Mutants of a minibinder against a Roadblock/LAMTOR2 domain-containing protein

The target is a Roadblock/LAMTOR2 domain-containing protein, with this sequence: MTMLSKPERLKSILQNLRISLPELRGAMVATTDGLPIAQAFSDNTDANRVAAMAATALGLGKRINDTLGTGSLNEMSVSGMDGQVFIYSVGAKGVLAVVAPAGTNLGLLHMEARDAAQAVASVL

The starting minibinder has this sequence: MSEERREELQRILEAYETALDLLRGIYRYLKAAGADPELIDFARERVESLEGKVADTKAMLAQ

Co-folded model of the target and the binder:
Amino acid sequence: MTMLSKPERLKSILQNLRISLPELRGAMVATTDGLPIAQAFSDNTDANRVAAMAATALGLGKRINDTLGTGSLNEMSVSGMDGQVFIYSVGAKGVLAVVAPAGTNLGLLHMEARDAAQAVASVL
Amino acid sequence: MSEERREELQRILEAYETALDLLRGIYRYLKAAGADPELIDFARERVESLEGKVADTKAMLAQ
């Protein structure tokens, strides 16, 4: 049995997430510095820009929670007319970004994304 | 250095440069807008961190 590398294990987690939520445009794991580690998108996506934007948004979200006294950042989202981006804090230095189209079942999405975030955290 | 390692470092460099360009834009906007010093400090700290990452990656590629 061959040990999977960290990027390979992360890719598997993201693929399982997409199997559970087949409508997803994709998902990505990045560092808080904006370095993409693993991704699973169904179409052309600029991984570097997604990772950079997700990491920056997460950092600002942490600052918002600190300023307002709402505790450690759990997740944040950006909603547009045609879809949503969900950004999860994963461990000390990880980011999980999930991109979904409009009309996605958000209850199911959050359940599956939380499971994925926990699995990612155990790998990082 | 192997060709595979060089290619990996080049991808890492591109990612850090992308993030750095984004953060420099945010930093300049916040300064020009006269934003709260705490927000300006947030952006400045991220720019400086990414500048270090870029420099370190370039140094590895030069070996």

Every structure here is computed, and every outcome comes from a predicted interface score rather than a measured affinity.

1. We begin with L23S, in the binder's first helix, where the leucine rests against the target's T56. Predicted affinity rises, and this mutant becomes the running best. The serine hardly reaches T56, but the binder's R46 now packs against that threonine. A plausible reading is that the smaller side chain makes room for the arginine.

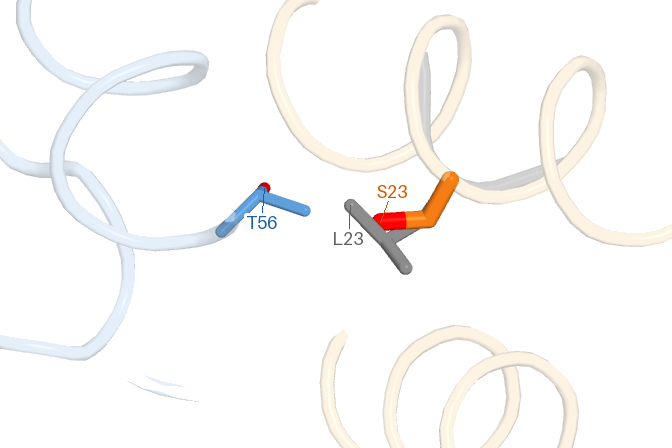
L23S is shown beside the target's T56, with the old side chain in gray, the new one in orange and the target residue in blue. Throughout, dashed lines are the polar contacts of just the one model drawn; the text goes by what most predictions agree on, which may be fewer bonds.

2. Next is K53H, in the second helix, where the lysine forms a salt bridge with the target's D33. The mutant underperforms the running best in silico, so we keep the lysine. Histidine still lies against D33 and hydrogen-bonds to it. It is mostly uncharged at neutral pH, however, which suggests that the aspartate is better served by a full positive charge.

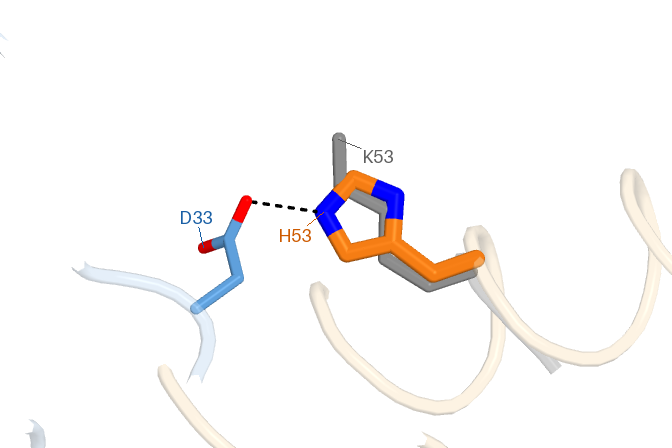
K53H is shown with the target's D33.

3. L22F/E45R changes both helices. The binder's L22 sits against the target's A52 and M53, while E45 makes a salt bridge with the target's R63. Predicted affinity is lower, and neither mutation is kept. F22 reaches A52, M53 and T56, but R45 finds no lasting partner. Elsewhere, the binder's K53 gains packing against D33, while its E38 loses a backbone hydrogen bond to R63 and its R46 stops packing against T56. Repulsion between the arginines or crowding by the ring could be responsible.

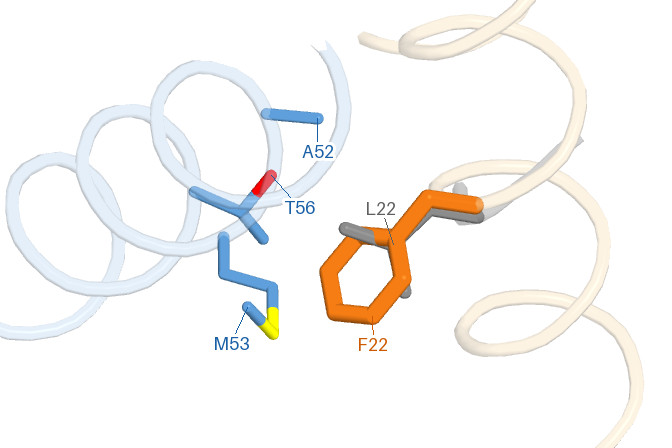
L22F appears with the target's A52, M53 and T56.

4. F42L replaces a second-helix phenylalanine that lies across the target's T56, G59 and L60. Predicted affinity falls sharply, and F42 stays. The mutant cannot be placed reliably on the target, so we have no new contacts to read. Because glycine has no side chain, G59 probably leaves a shallow hollow in the target helix, which a broad ring covers better than leucine does.

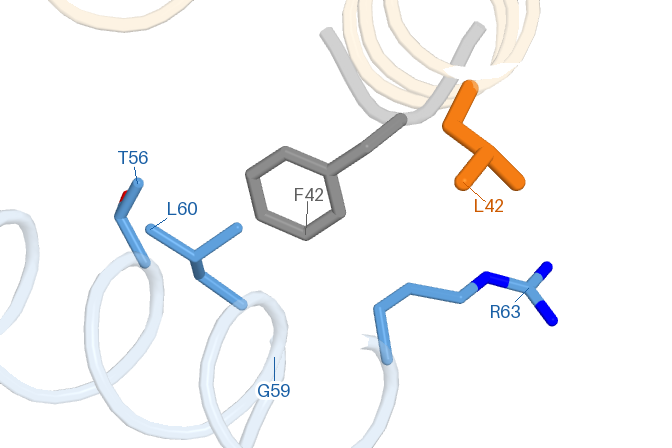
F42L is drawn with the target's T56, G59, L60 and R63.

5. In E38V, the outgoing second-helix glutamate meets the target's R63 through a salt bridge and a backbone hydrogen bond. This mutant is superior by the score, and we carry it forward along with L23S. The valine packs against R63. Arginine offers a hydrocarbon stem as well as a charged tip, and with the binder's E45 already supplying an opposite charge, nonpolar contact may be worth more here than another acid.

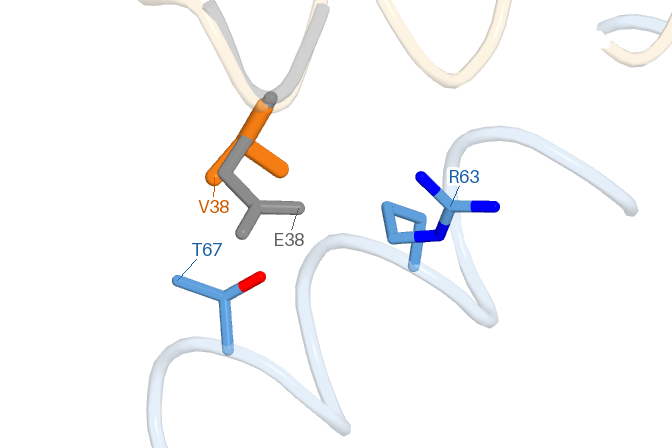
E38V is shown near the target's R63 and T67.

6. Now take F42Y/L50H, both in the second helix. In the running best, F42 covers the target's T56, G59, L60 and R63, and L50 only grazes the target's D33. Predicted affinity decreases greatly, and the pair is set aside. No dependable bound structure emerges. The tyrosine hydroxyl may be hard to accommodate in a snug site, although histidine in place of leucine could also disturb the binder's own packing.

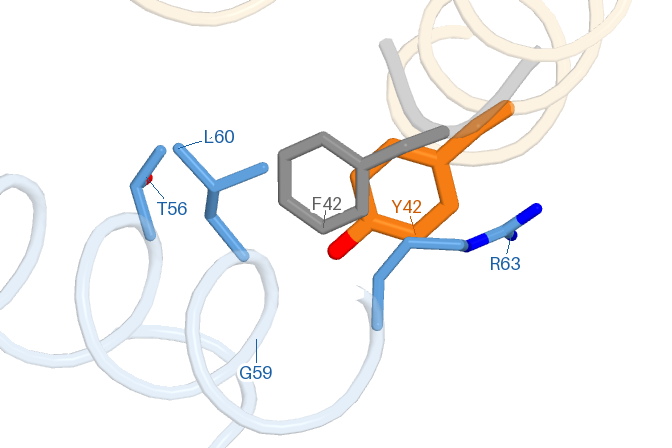
F42Y appears beside the target's T56, G59, L60 and R63.

7. I12L swaps one isomer for another in the first helix, where isoleucine leans on the target's loop residue L35. The mutant underperforms by a wide margin in silico, so I12 remains. Leucine still packs against L35, and the binder's Y16 now does too. These contacts do not account for the loss.

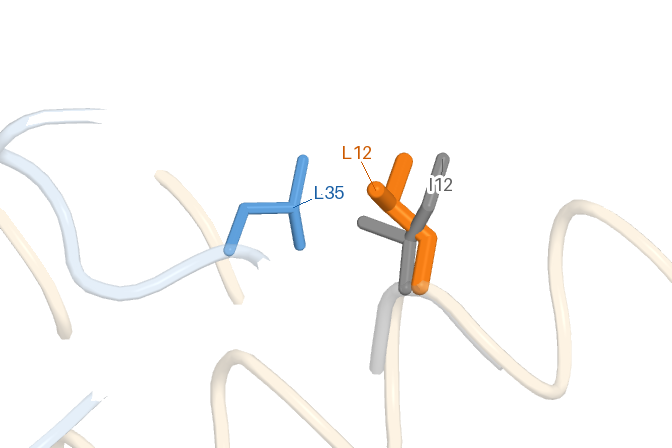
I12L is drawn with the target's L35.

8. With I26E we change a first-helix isoleucine that only brushes the target's T56. Predicted affinity is much lower, and the mutation is dropped. The glutamate makes equally little contact, but farther along the helix the binder's A15 comes away from the target's L35, and its L22 from A52 and M53. Perhaps a charge in these surroundings shifts the way the whole helix sits.

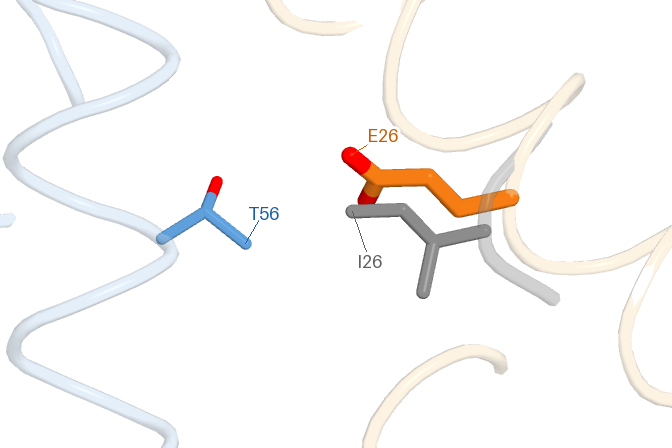
I26E is shown beside the target's T56.

9. D41W/R46Q lies in the second helix. D41 has only glancing contact with the target's R63, whereas R46 hydrogen-bonds to the target's T32 backbone and to T56, against which it also packs. By the score this mutant is far inferior, and the running best stands. Its placement on the target is uncertain. Glutamine may be too short to link the target's loop and helix as arginine does, but the bulky tryptophan could contribute too.

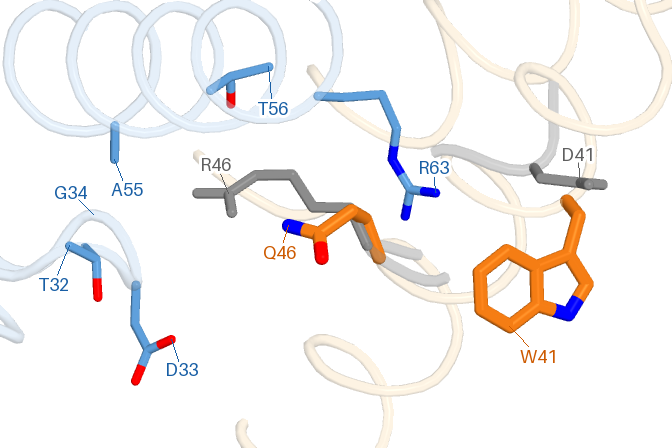
D41W/R46Q is drawn with the target's T32, D33, G34, A55, T56 and R63.

10. Y16M/D41E alters a residue on each helix, with Y16 just reaching the target's D33 and D41 just reaching its R63. Predicted affinity is essentially unchanged, so we stay with the running best. Methionine settles along the target's D33, G34 and L35, while E41 remains at the fringe of R63. Either the added packing is worth little, or the mutations offset each other.

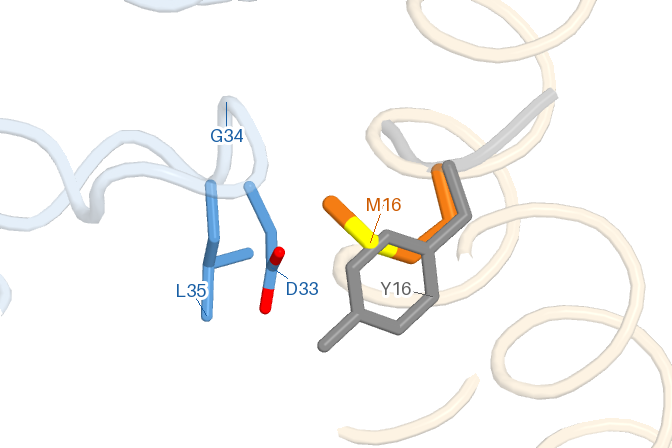
Y16M appears with the target's D33, G34 and L35.

11. E14Y/V38Y puts a tyrosine on each helix. The binder's E14 skims the target's N48, and its V38 rests on R63. Here predicted affinity falls steeply, and neither tyrosine is retained. Y14 hardly meets N48, while Y38 packs against R63, makes a backbone hydrogen bond to it and hydrogen-bonds to the target's D66. The richer contacts leave the result unexplained, and we cannot tell which ring carries the cost.

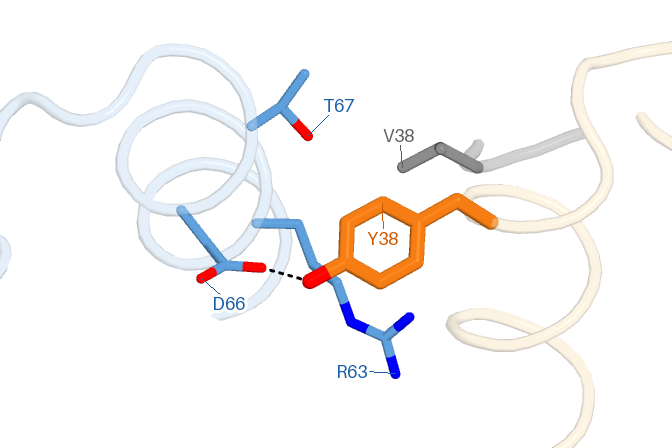
V38Y is shown with the target's R63, D66 and T67.

12. E45Q/R46G changes neighbors in the second helix. E45 pairs with the charge of the target's R63, and R46 links the target's T32 backbone with T56. The mutant heavily underperforms in silico and goes no further. It yields no trustworthy bound arrangement. Glutamine cannot form the salt bridge, and glycine both removes the arginine side chain and tends to destabilize a helix, so several losses may be adding up.

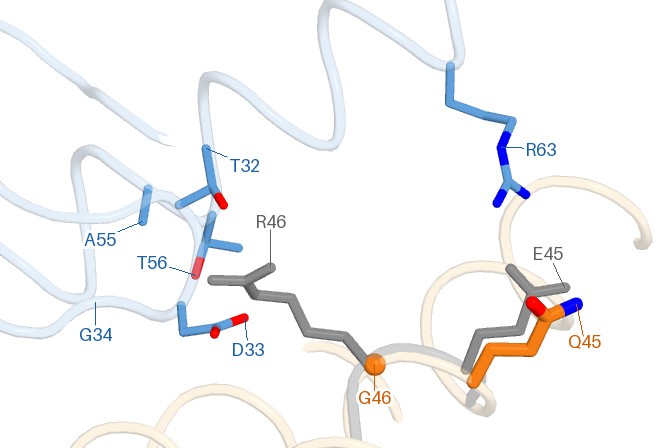
E45Q/R46G is laid onto the running best's pose, with the target's T32, D33, G34, A55, T56 and R63.

13. E14D/V38H returns to the glutamate at the edge of the target's N48 and the valine against its R63. Predicted affinity decreases, leaving the running best as it is. D14 stays marginal. H38 makes a backbone hydrogen bond to R63 without the valine's packing, and the binder's F42 no longer packs against T56. Taken with mutant 11, this hints that position 38 suits a compact nonpolar residue, though both mutants also change position 14.

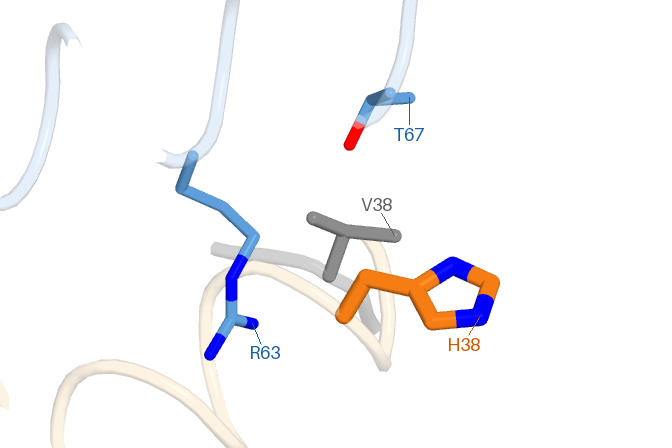
V38H is drawn beside the target's R63 and T67.

14. Y16K places a lysine in the first helix, where tyrosine lightly touches the target's D33. Predicted affinity is far lower, so Y16 stays. One might expect a new salt bridge, but the modelled complex is too uncertain to show any contacts. Methionine at this position lies partly against the target's L35, so a charged group may be poorly matched to this side of the loop.

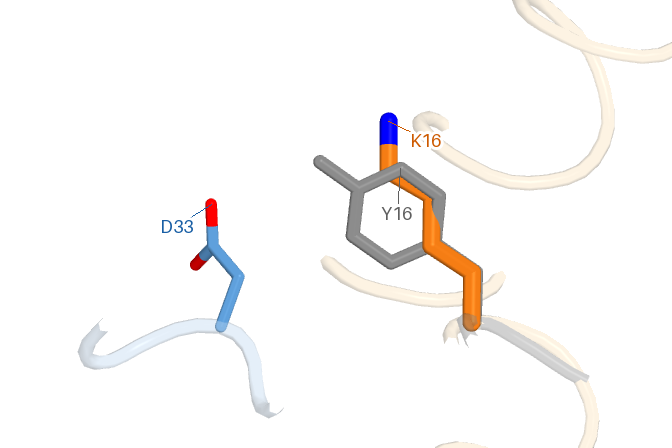
Y16K is shown with the target's D33.

15. In E14A/S23N, both first-helix residues start with faint contacts, E14 to the target's N48 and S23 to its T56. The mutant outperforms the running best in silico and takes its place. A14 remains peripheral, but N23 hydrogen-bonds to T56. The binder's Y16 and L50 gain packing against the target's L35 and D33 respectively, while R46 loses its packing against T56. The new hydrogen bond may help, as may alanine's preference for helices; the pair does not separate them.

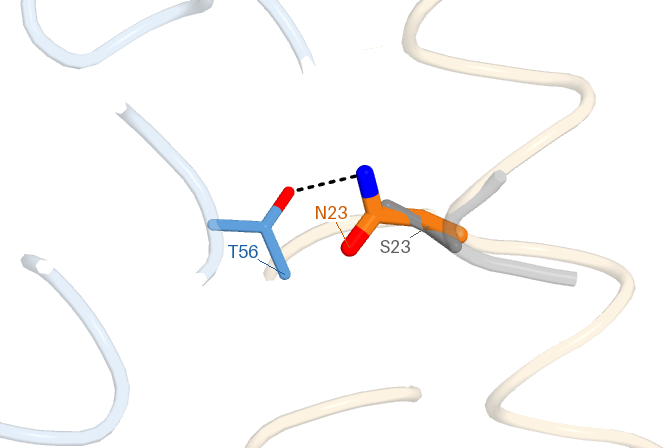
S23N appears beside the target's T56.

16. I26L/L39F changes a first-helix residue that scarcely meets the target's T56 and a second-helix residue that scarcely meets its L60. Predicted affinity increases, and both mutations join the running best. L26 stays at the margin, whereas F39 packs against L60. The binder's Y16 gives up its packing against L35, and V38 loses a backbone hydrogen bond to R63. The larger ring plausibly covers nonpolar surface that leucine could not reach, although I26L may share the credit.

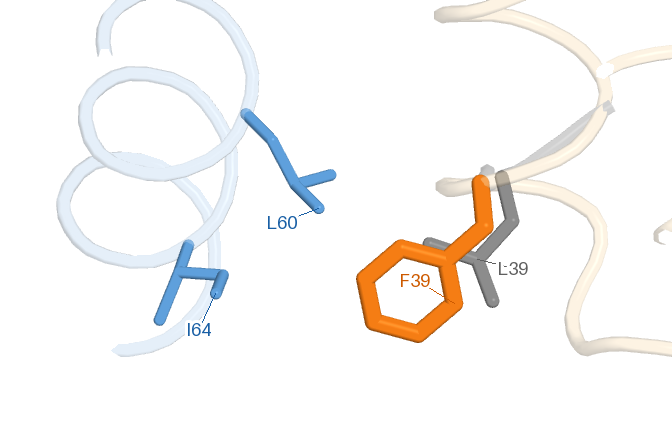
L39F is drawn with the target's L60 and I64.

17. A15S/F39Y adds a hydroxyl on each helix, where A15 nestles against the target's L35 and F39 against its L60. The result is markedly inferior by the score, and we keep A15 and F39. S15 hydrogen-bonds to the target's N48 in place of the L35 contact, while Y39 still lies on L60. Polar groups may be costly beside these leucines, but either mutation could dominate.

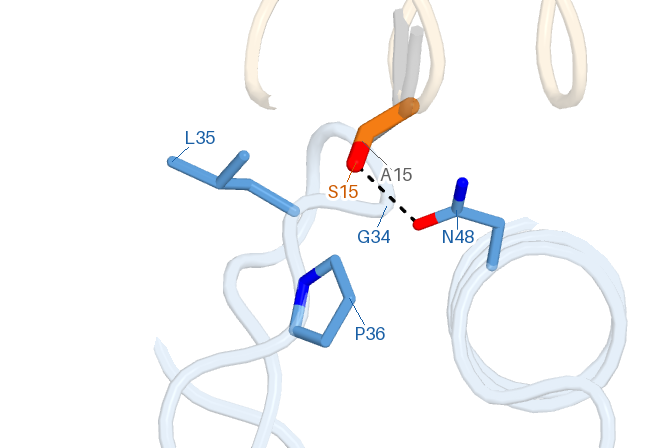
A15S is shown with the target's G34, L35, P36 and N48.

18. F42Q substitutes an amide for the ring that spans the target's T56, G59, L60 and R63. There is a large fall in predicted affinity, and phenylalanine is retained. Glutamine hydrogen-bonds to the G59 backbone and to R63, and packs only against R63. The binder's F39 and K53 also gain packing, against the target's R63 and D33 respectively. Apparently these additions cannot replace the ring's broad nonpolar cover of the target helix.

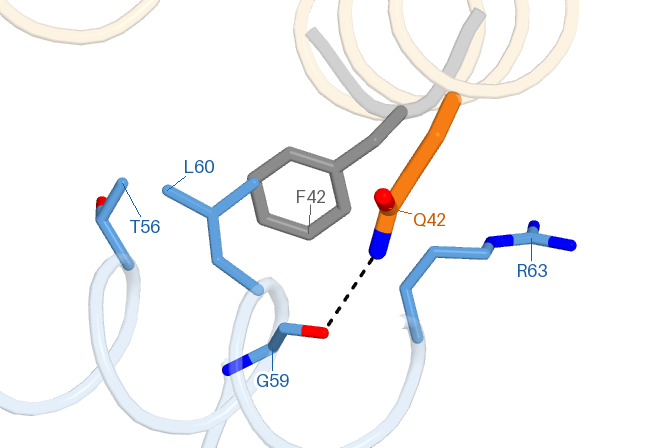
F42Q appears with the target's T56, G59, L60 and R63.

The best design overall is mutant 16, which differs from the start by E14A/L23N/I26L/E38V/L39F. Its predicted affinity is much higher than that of the starting design, and its interface is modelled with confidence.

Its sequence is: MSEERREELQRILAAYETALDLNRGLYRYLKAAGADPVFIDFARERVESLEGKVADTKAMLAQ

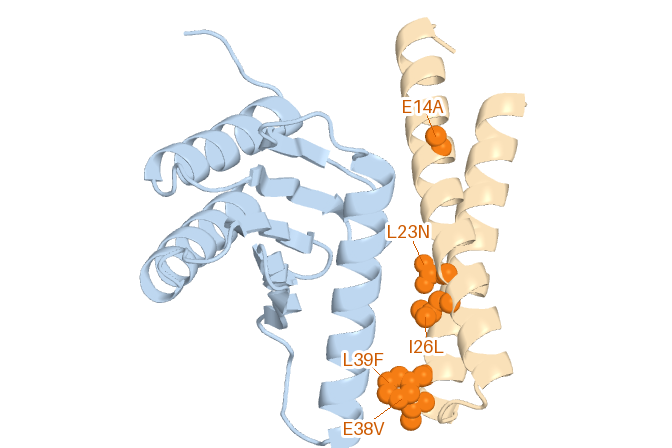
The whole final complex shows the target in pale blue and the binder in pale orange, with side chains that differ from the start as orange spheres.

So what does this target want from a binder? The predictions favor nonpolar cover along the target helix from A52 to R63. The clearest preference is for phenylalanine at binder position 42, over the target's T56, G59, L60 and R63, since leucine and glutamine each cost a great deal on their own. Around it, the favored binder sets L22 against A52, M53 and T56, F39 against L60, and a compact V38 against R63. Its I12 and A15 meet the target's loop residue L35, and its T18 rests on N48 and R49.

The predictions also favor particular polar partners. The binder's K53 offers a positive charge to the target's D33, and a small polar residue at position 23 does better than leucine beside T56. The binder's E45 pairs with R63 and its R46 reaches the T32 backbone, although the evidence for keeping these comes only from double mutants.

The changes to avoid, by these predictions, are replacing F42, putting glutamate at 26 or lysine at 16, and even exchanging I12 for leucine. With less certainty, they also include rings at 38 and added hydroxyls at 15 and 39. Extra hydrogen bonds alone do not ensure higher predicted affinity, especially when they come at the expense of nonpolar packing.